Substitutions in a nanobody against an Aequorivita YceI-like protein

The target is a lipid/polyisoprenoid-binding YceI-like domain-containing protein from Aequorivita.

Target sequence: MNPFILCCLVFILSLKGWTQNDFKTKTVQILASSELFIKGDTNISEFNCNFNTLYLGEFKLVTYSKKENEIRFKDAILSLKNKGFDCGNSAINKDFHSLLKTKEYPIITLELTEITLNEYKKGTARVKITIAGTKKEYSFPIDFFSSPINRYVGKLKLDIRDFNLEPPKKMFGLIVIDEKIEINFDLVAEIF

Starting nanobody, numbered sequentially along the chain: QVQLQESGGGLVQPGGSLRLSCAASGFTFSLLNMYWVRQAPEKGLEWVSTITFIGGTSYYKDSVKGRFTVSRDNAKNTLYLQMNSLKPEDAAQYYCARTVVNRKDIGVRWYRGQGTQVTVSS

In silico complex, binder last:
Amino acid sequence: MNPFILCCLVFILSLKGWTQNDFKTKTVQILASSELFIKGDTNISEFNCNFNTLYLGEFKLVTYSKKENEIRFKDAILSLKNKGFDCGNSAINKDFHSLLKTKEYPIITLELTEITLNEYKKGTARVKITIAGTKKEYSFPIDFFSSPINRYVGKLKLDIRDFNLEPPKKMFGLIVIDEKIEINFDLVAEIF
Amino acid sequence: QVQLQESGGGLVQPGGSLRLSCAASGFTFSLLNMYWVRQAPEKGLEWVSTITFIGGTSYYKDSVKGRFTVSRDNAKNTLYLQMNSLKPEDAAQYYCARTVVNRKDIGVRWYRGQGTQVTVSS
């Protein structure tokens, strides 16, 4: 058997191991200086439901693979307890929880699946969102900054009816809550 | 008024030890990750250590790992850096730091105190 052929076979096996090393795992912490809120609207006013970002401070293991301008993620999941939102008013808080069916579905899940790096401090994020048991996928632009600490800023517009939810009508239909909402985030993250 | 005041620097021989302190005020210290950074003459600002607000987990630049220990006392709003086995390359102005976020501007900056000088000489 040719020794050179045997060397090439060993090299091919090393390449298989090399492709398995494309995935890396990092510890991520979202800092309390972050901001996350849901912006909604009615026919008479707008409202914000702010998430308590201290609930996000737990360490998360994030596995990723980067090729060229694309980052693919495994298990990059952010869980938002519905009770972590504060809409600034107890009556609005009750409506929020009733709308989201919090008793049955106490958690909104955000799974980051992909970031495409476009150009200077800009990218596109692909996210799977689970609200009240229904999962939907969105792509949206983000701005980012990576030094000295990572920061990600974006706005995601969605229609709650896509999740089989209907906005409540108040005061015999005189106050109409818009089905279109905007998730605003300004996430400051440390990667270890 | 946010304030960070470093102290405990000085002159020490190679292999010596120093303990730096940082007194914090004007913000909720216990809710922030805290940082030690340093700057040698004609060099940029260099990250040294982080201690997290949750769990008190500590992270270190590779060159100081095993020699430096960061700690915090949330009741006293104080950050510490124990520096052992000091080397000439550790000589720098040391700063206690926190992050600052400007919502109008995409970026995160360190806010730091005036620093304390560490000098290592034979």

All structures and effects on binding are computed estimates, untested by experiment.

1. The first variant carries p.Arg103Glu in CDR3. Binder Arg103 forms salt bridges with target Glu35 and Asp186, hydrogen-bonds to the backbone of target Ser33, and lies near target Arg151. This variant is predicted to bind more weakly than the starting design, which remains the current lead. No reliable pose emerges, but reversing the charge probably turns the salt bridges into repulsion, outweighing any relief near Arg151.

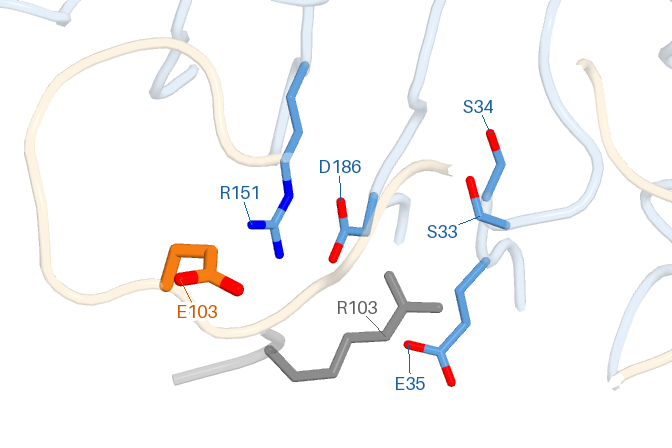
The p.Arg103Glu substitution overlaid on the starting pose near target Ser33, Glu35, Arg151 and Asp186, with the old side chain gray, the new one orange and target residues blue. Only one of the repeated predictions is pictured each time, with dashes for its possible hydrogen bonds; the text follows the consensus of the predictions, so the two can differ.

2. In CDR1, p.Tyr35Phe changes a residue that rests against target Ile149 and Glu190 and hydrogen-bonds to the latter. The modeled complex seems more loosely bound, so Tyr35 stays. The variant's placement is uncertain. Phenylalanine keeps the ring and lacks only the hydroxyl, which suggests that the hydrogen bond matters.

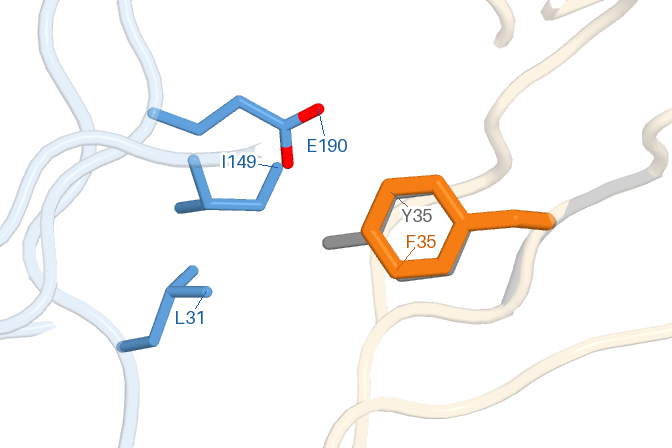
The p.Tyr35Phe substitution overlaid on the earlier pose, with target Leu31, Ile149 and Glu190.

3. In CDR2, p.Ile54Thr replaces a side chain lying against target Gly57. Engineered into the current lead, it is predicted to loosen binding and is dropped. Its contacts cannot be assigned, though the smaller, more polar threonine may cover this patch less well.

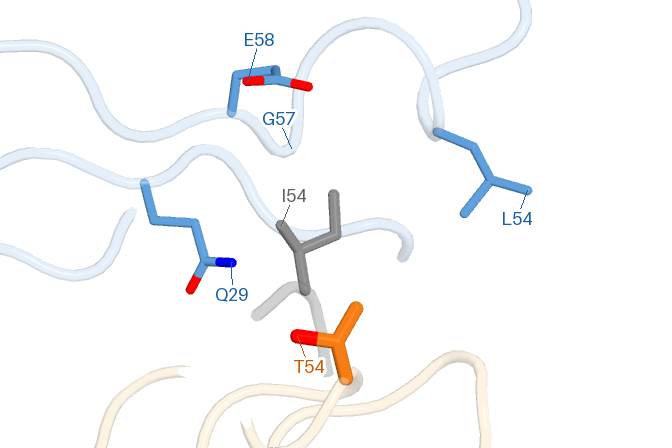
The p.Ile54Thr substitution overlaid on the earlier pose, with target Gln29, Leu54, Gly57 and Glu58.

4. This variant combines p.Thr50Asp in CDR2 with p.Gly107Glu in CDR3. Binder Thr50 touches target Phe192, and binder Gly107 makes a backbone hydrogen bond to target Arg151. By prediction, the binder may well hold the target less avidly, and the pair is not adopted. There is no dependable pose, and this variant alone cannot separate the effects of the two new carboxylates.

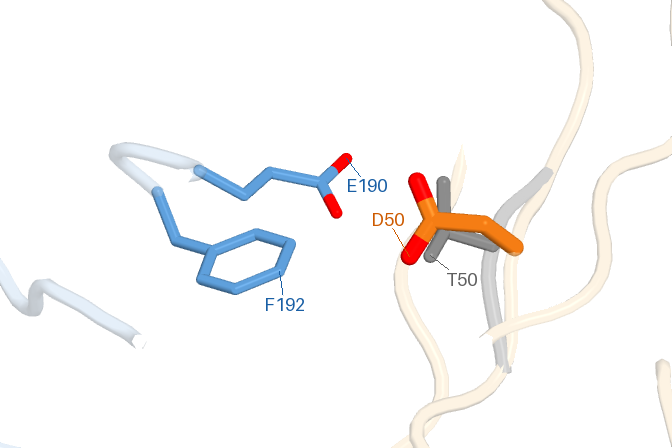
The p.Thr50Asp substitution overlaid on the earlier pose, with target Glu190 and Phe192.

5. Next, p.Gly107Glu is evaluated alone, replacing the glycine bonded to target Arg151. The computed call is strongly favorable, and this becomes the current lead. Glu107 lies against target Phe145, plausibly covering surface that glycine cannot reach. Binder Val101 takes over from Val108 in touching target Val188, and binder Tyr59 leaves target Phe59. The previous loss now points to p.Thr50Asp, perhaps because it puts a negative charge near target Phe192 and Glu190.

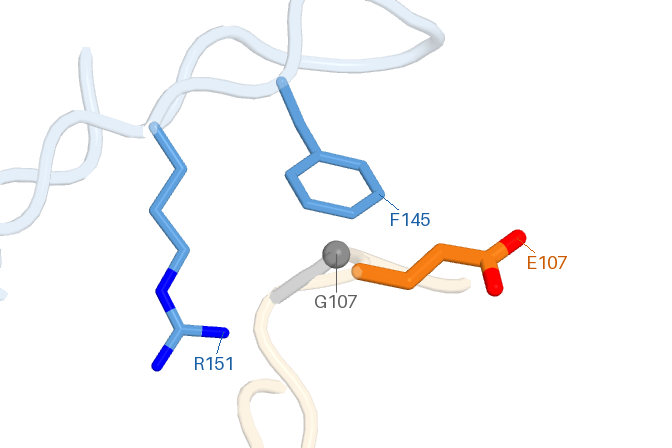
The p.Gly107Glu substitution with target Phe145 and Arg151.

6. In CDR3, p.Val108Trp replaces a valine nestled against target Ile149 and Arg151. This binder is predicted to bind far more weakly than the current lead and is set aside. The model cannot place it reliably; the indole may be too large for the space valine occupies.

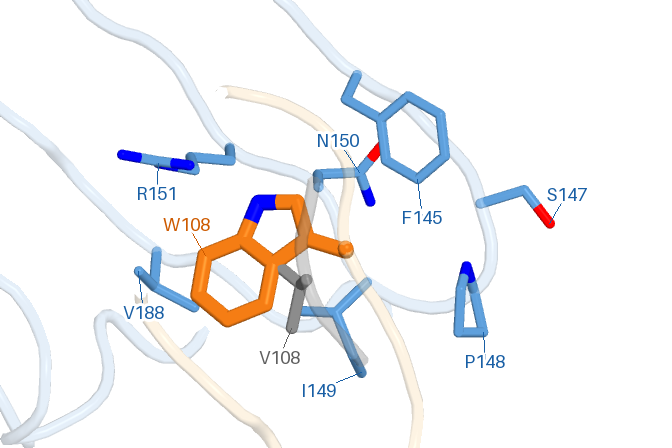
The p.Val108Trp substitution with target Phe145, Pro148, Ile149, Arg151 and Val188.

7. In CDR2, p.Tyr59Trp changes a ring that contacts target Phe192. The modeled complex seems more loosely bound, so Tyr59 stays. Tryptophan still touches Phe192, while binder Thr50 gains a hydrogen bond to target Glu190 and binder Val101 loses contact with target Ser33. These mixed changes do not clearly explain the result.

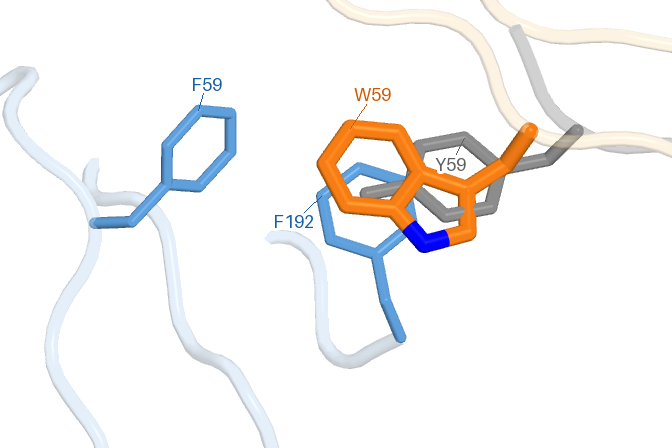
The p.Tyr59Trp substitution with target Phe59 and Phe192.

8. The substitution p.Val108Glu returns to the valine beside target Ile149 and Arg151. Built into the current lead, it is expected to loosen binding greatly and is discarded. No trustworthy pose results. Despite the nearby arginine, partly burying a carboxylate is probably costly; together with the tryptophan result, this suggests a site suited to a small nonpolar group.

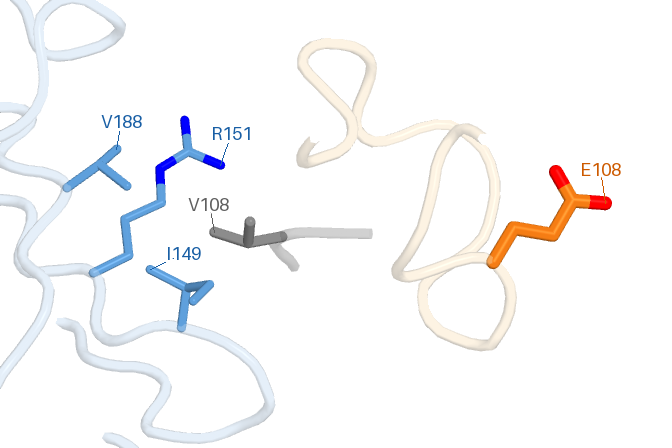
The p.Val108Glu substitution overlaid on the earlier pose, with target Ile149, Arg151 and Val188.

9. This variant pairs p.Tyr35Asn with p.Ile106Leu. Binder Tyr35 hydrogen-bonds to target Glu190. Ile106, in CDR3, contacts target Asp143, Phe144, Phe145, Arg151 and Val153, with a backbone hydrogen bond to Arg151. The binder is predicted to hold the target far less avidly, and neither substitution is kept. Its pose is unresolved. Asparagine may fall short of Glu190, and leucine's different branching may fit the target strands poorly, but either could be responsible.

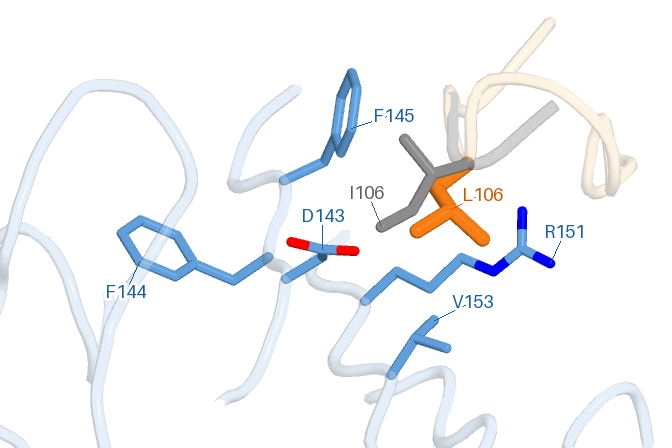
The p.Ile106Leu substitution overlaid on the earlier pose, with target Asp143, Phe144, Phe145, Arg151 and Val153.

10. Here p.Phe53Tyr in CDR2 accompanies p.Val101Ile in CDR3. Binder Phe53 only grazes target Gln29, while binder Val101 touches target Ser33 and Val188. The computed call on binding is favorable, and both enter the current lead. Tyr53 lightly brushes target Gln29 through Ala32, Leu54 and Gly57. Ile101 keeps valine's contacts and also reaches target Arg151. Binder Glu107 gains a salt bridge to target Lys121 and a backbone hydrogen bond to Arg151. A better-seated CDR3 could explain the gain, although neither substitution is tested alone.

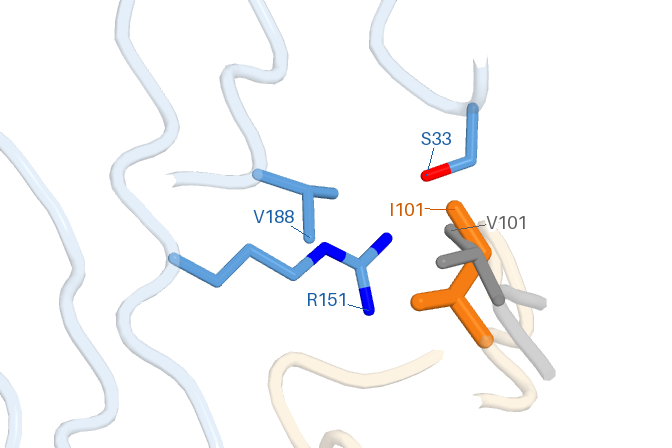
The p.Val101Ile substitution with target Ser33, Arg151 and Val188.

11. The next variant carries p.Ile54Leu with the CDR3 substitutions p.Lys104Arg and p.Trp110Leu. Binder Ile54 touches target Gly57, Lys104 has no steady partner, and Trp110 rests on target Pro148. This binder is predicted to bind more weakly than the current lead, which stands. The new residues show the same contacts as the old, and binder Thr57 gains target Phe59. However, target Arg151 loses its packing with binder Ile101 and its backbone hydrogen bond with binder Glu107, which may contribute.

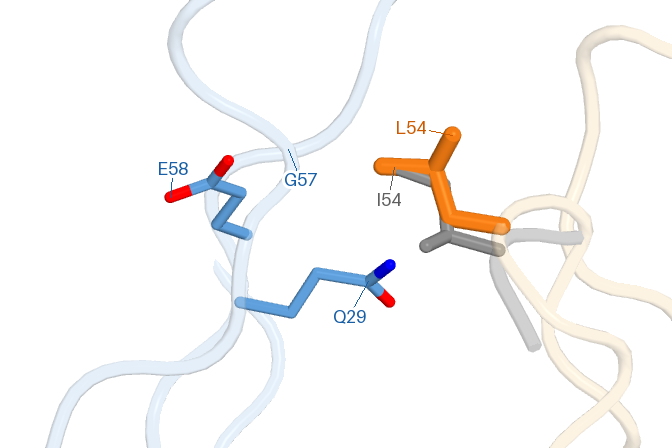
The p.Ile54Leu substitution with target Gln29, Gly57 and Glu58.

12. Now p.Leu31Tyr in CDR1 is paired with p.Trp110Leu. Binder Leu31 just brushes target Ala32 and Leu54, and Trp110 lies on target Pro148. The modeled complex seems about as tightly bound, so the current lead is unchanged. Tyr31 settles against target Leu54, and binder Tyr53 gains packing with target Gln29 and Leu31 and a hydrogen bond to the backbone of target Ile30. Leu110 makes no steady contact, and binder Ile101 and Glu107 again lose their links to target Arg151. Gains and losses may cancel.

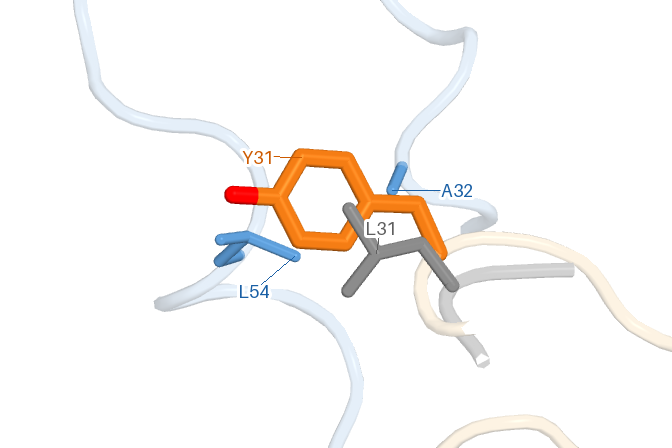
The p.Leu31Tyr substitution with target Ala32 and Leu54.

13. This variant combines p.Leu31Tyr, p.Leu32Tyr and p.Ile54Leu. Binder Leu31 grazes target Ala32 and Leu54, its CDR1 neighbor Leu32 has no steady contact, and Ile54 touches target Gly57. Engineered into the current lead, the substitutions are predicted to tighten binding, and all are carried forward. Tyr31 meets target Leu54, binder Leu54 spans target Gly57 and Glu58, and Tyr32 has no steady partner. Binder Tyr53 makes the same gains as in the preceding variant, while binder Thr50 leaves target Phe192. The benefit may come from closer CDR1 and CDR2 packing with the CDR3 contacts intact, though no single substitution can be credited.

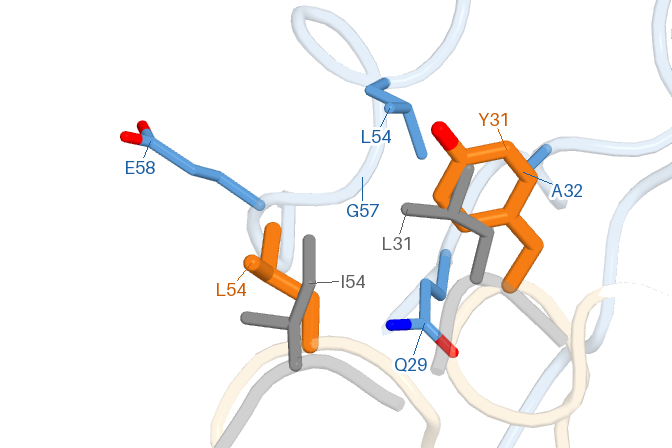
The p.Ile54Leu and p.Leu31Tyr substitutions with target Gln29, Ala32, Leu54, Gly57 and Glu58.

14. Next come p.Tyr35Ile, p.Tyr53Ser and p.Val108Ile. Binder Tyr35 bonds to target Glu190. Tyr53 touches target Gln29, Leu31 and Ala32 and hydrogen-bonds to the target backbone at Ile30 and Ala32. Val108 contacts target Phe145, Ile149 and Arg151. The binder is expected to hold the target far less avidly, and the set is dropped. No pose is dependable. Losing both tyrosines' rings and hydrogen bonds, or crowding position 108, could account for this.

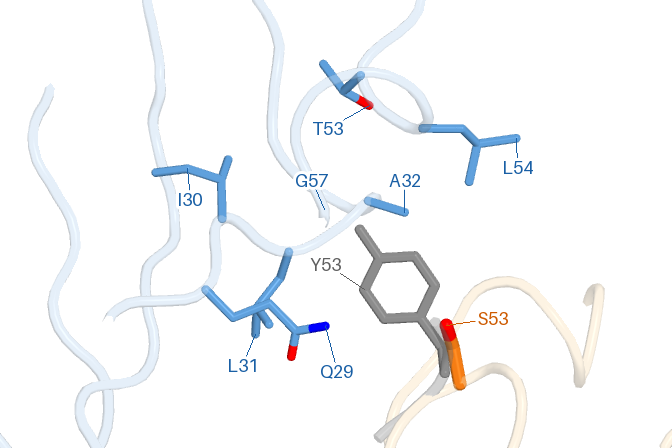
The p.Tyr53Ser substitution overlaid on the earlier pose, with target Gln29, Ile30, Leu31 and Ala32.

15. In CDR3, p.Asp105Glu lengthens a residue that makes a backbone hydrogen bond to target Arg151. The computed call on binding is neutral, and Asp105 stays. Glu105 keeps the bond, probably because a main-chain interaction depends little on side-chain length.

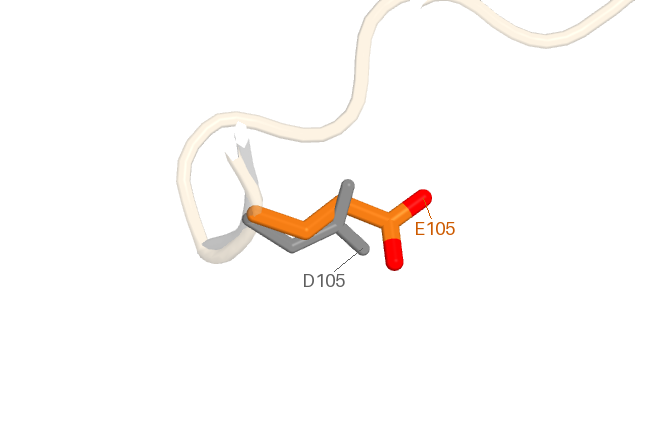
The p.Asp105Glu substitution, with no target residue close enough to be drawn.

The best design overall is variant 13, predicted to bind far more strongly than the start, with a confidently modeled interface. It carries p.Leu31Tyr, p.Leu32Tyr, p.Phe53Tyr, p.Ile54Leu, p.Val101Ile and p.Gly107Glu.

Final sequence: QVQLQESGGGLVQPGGSLRLSCAASGFTFSYYNMYWVRQAPEKGLEWVSTITYLGGTSYYKDSVKGRFTVSRDNAKNTLYLQMNSLKPEDAAQYYCARTVINRKDIEVRWYRGQGTQVTVSS

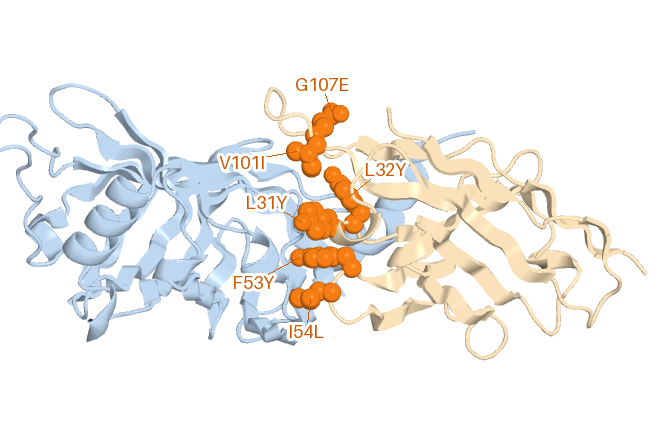
The whole final complex, with the target pale blue, the binder pale orange and side chains that differ from the start as orange spheres.

The predictions favor a CDR3 that makes backbone hydrogen bonds to target Arg151 and surrounds it with aliphatic side chains: Ile101, Ile106 and a compact Val108. They also favor complementary charges, with binder Arg103 facing target Glu35 and Asp186, and binder Glu107 lying on target Phe145 and reaching target Lys121. Glu107 is the only gain isolated by a single substitution.

Elsewhere, the models favor binder Tyr35 for its hydrogen bond to target Glu190, and Tyr59 over tryptophan beside target Phe192. Tyrosines at binder positions 31 and 53, leucine at 54 and retention of Trp110 have support only from combined substitutions. The predictions argue against a negative charge at binder position 103 and probably 50, bulk or negative charge at 108, a small polar residue at 54, and loss of the hydroxyl at 35.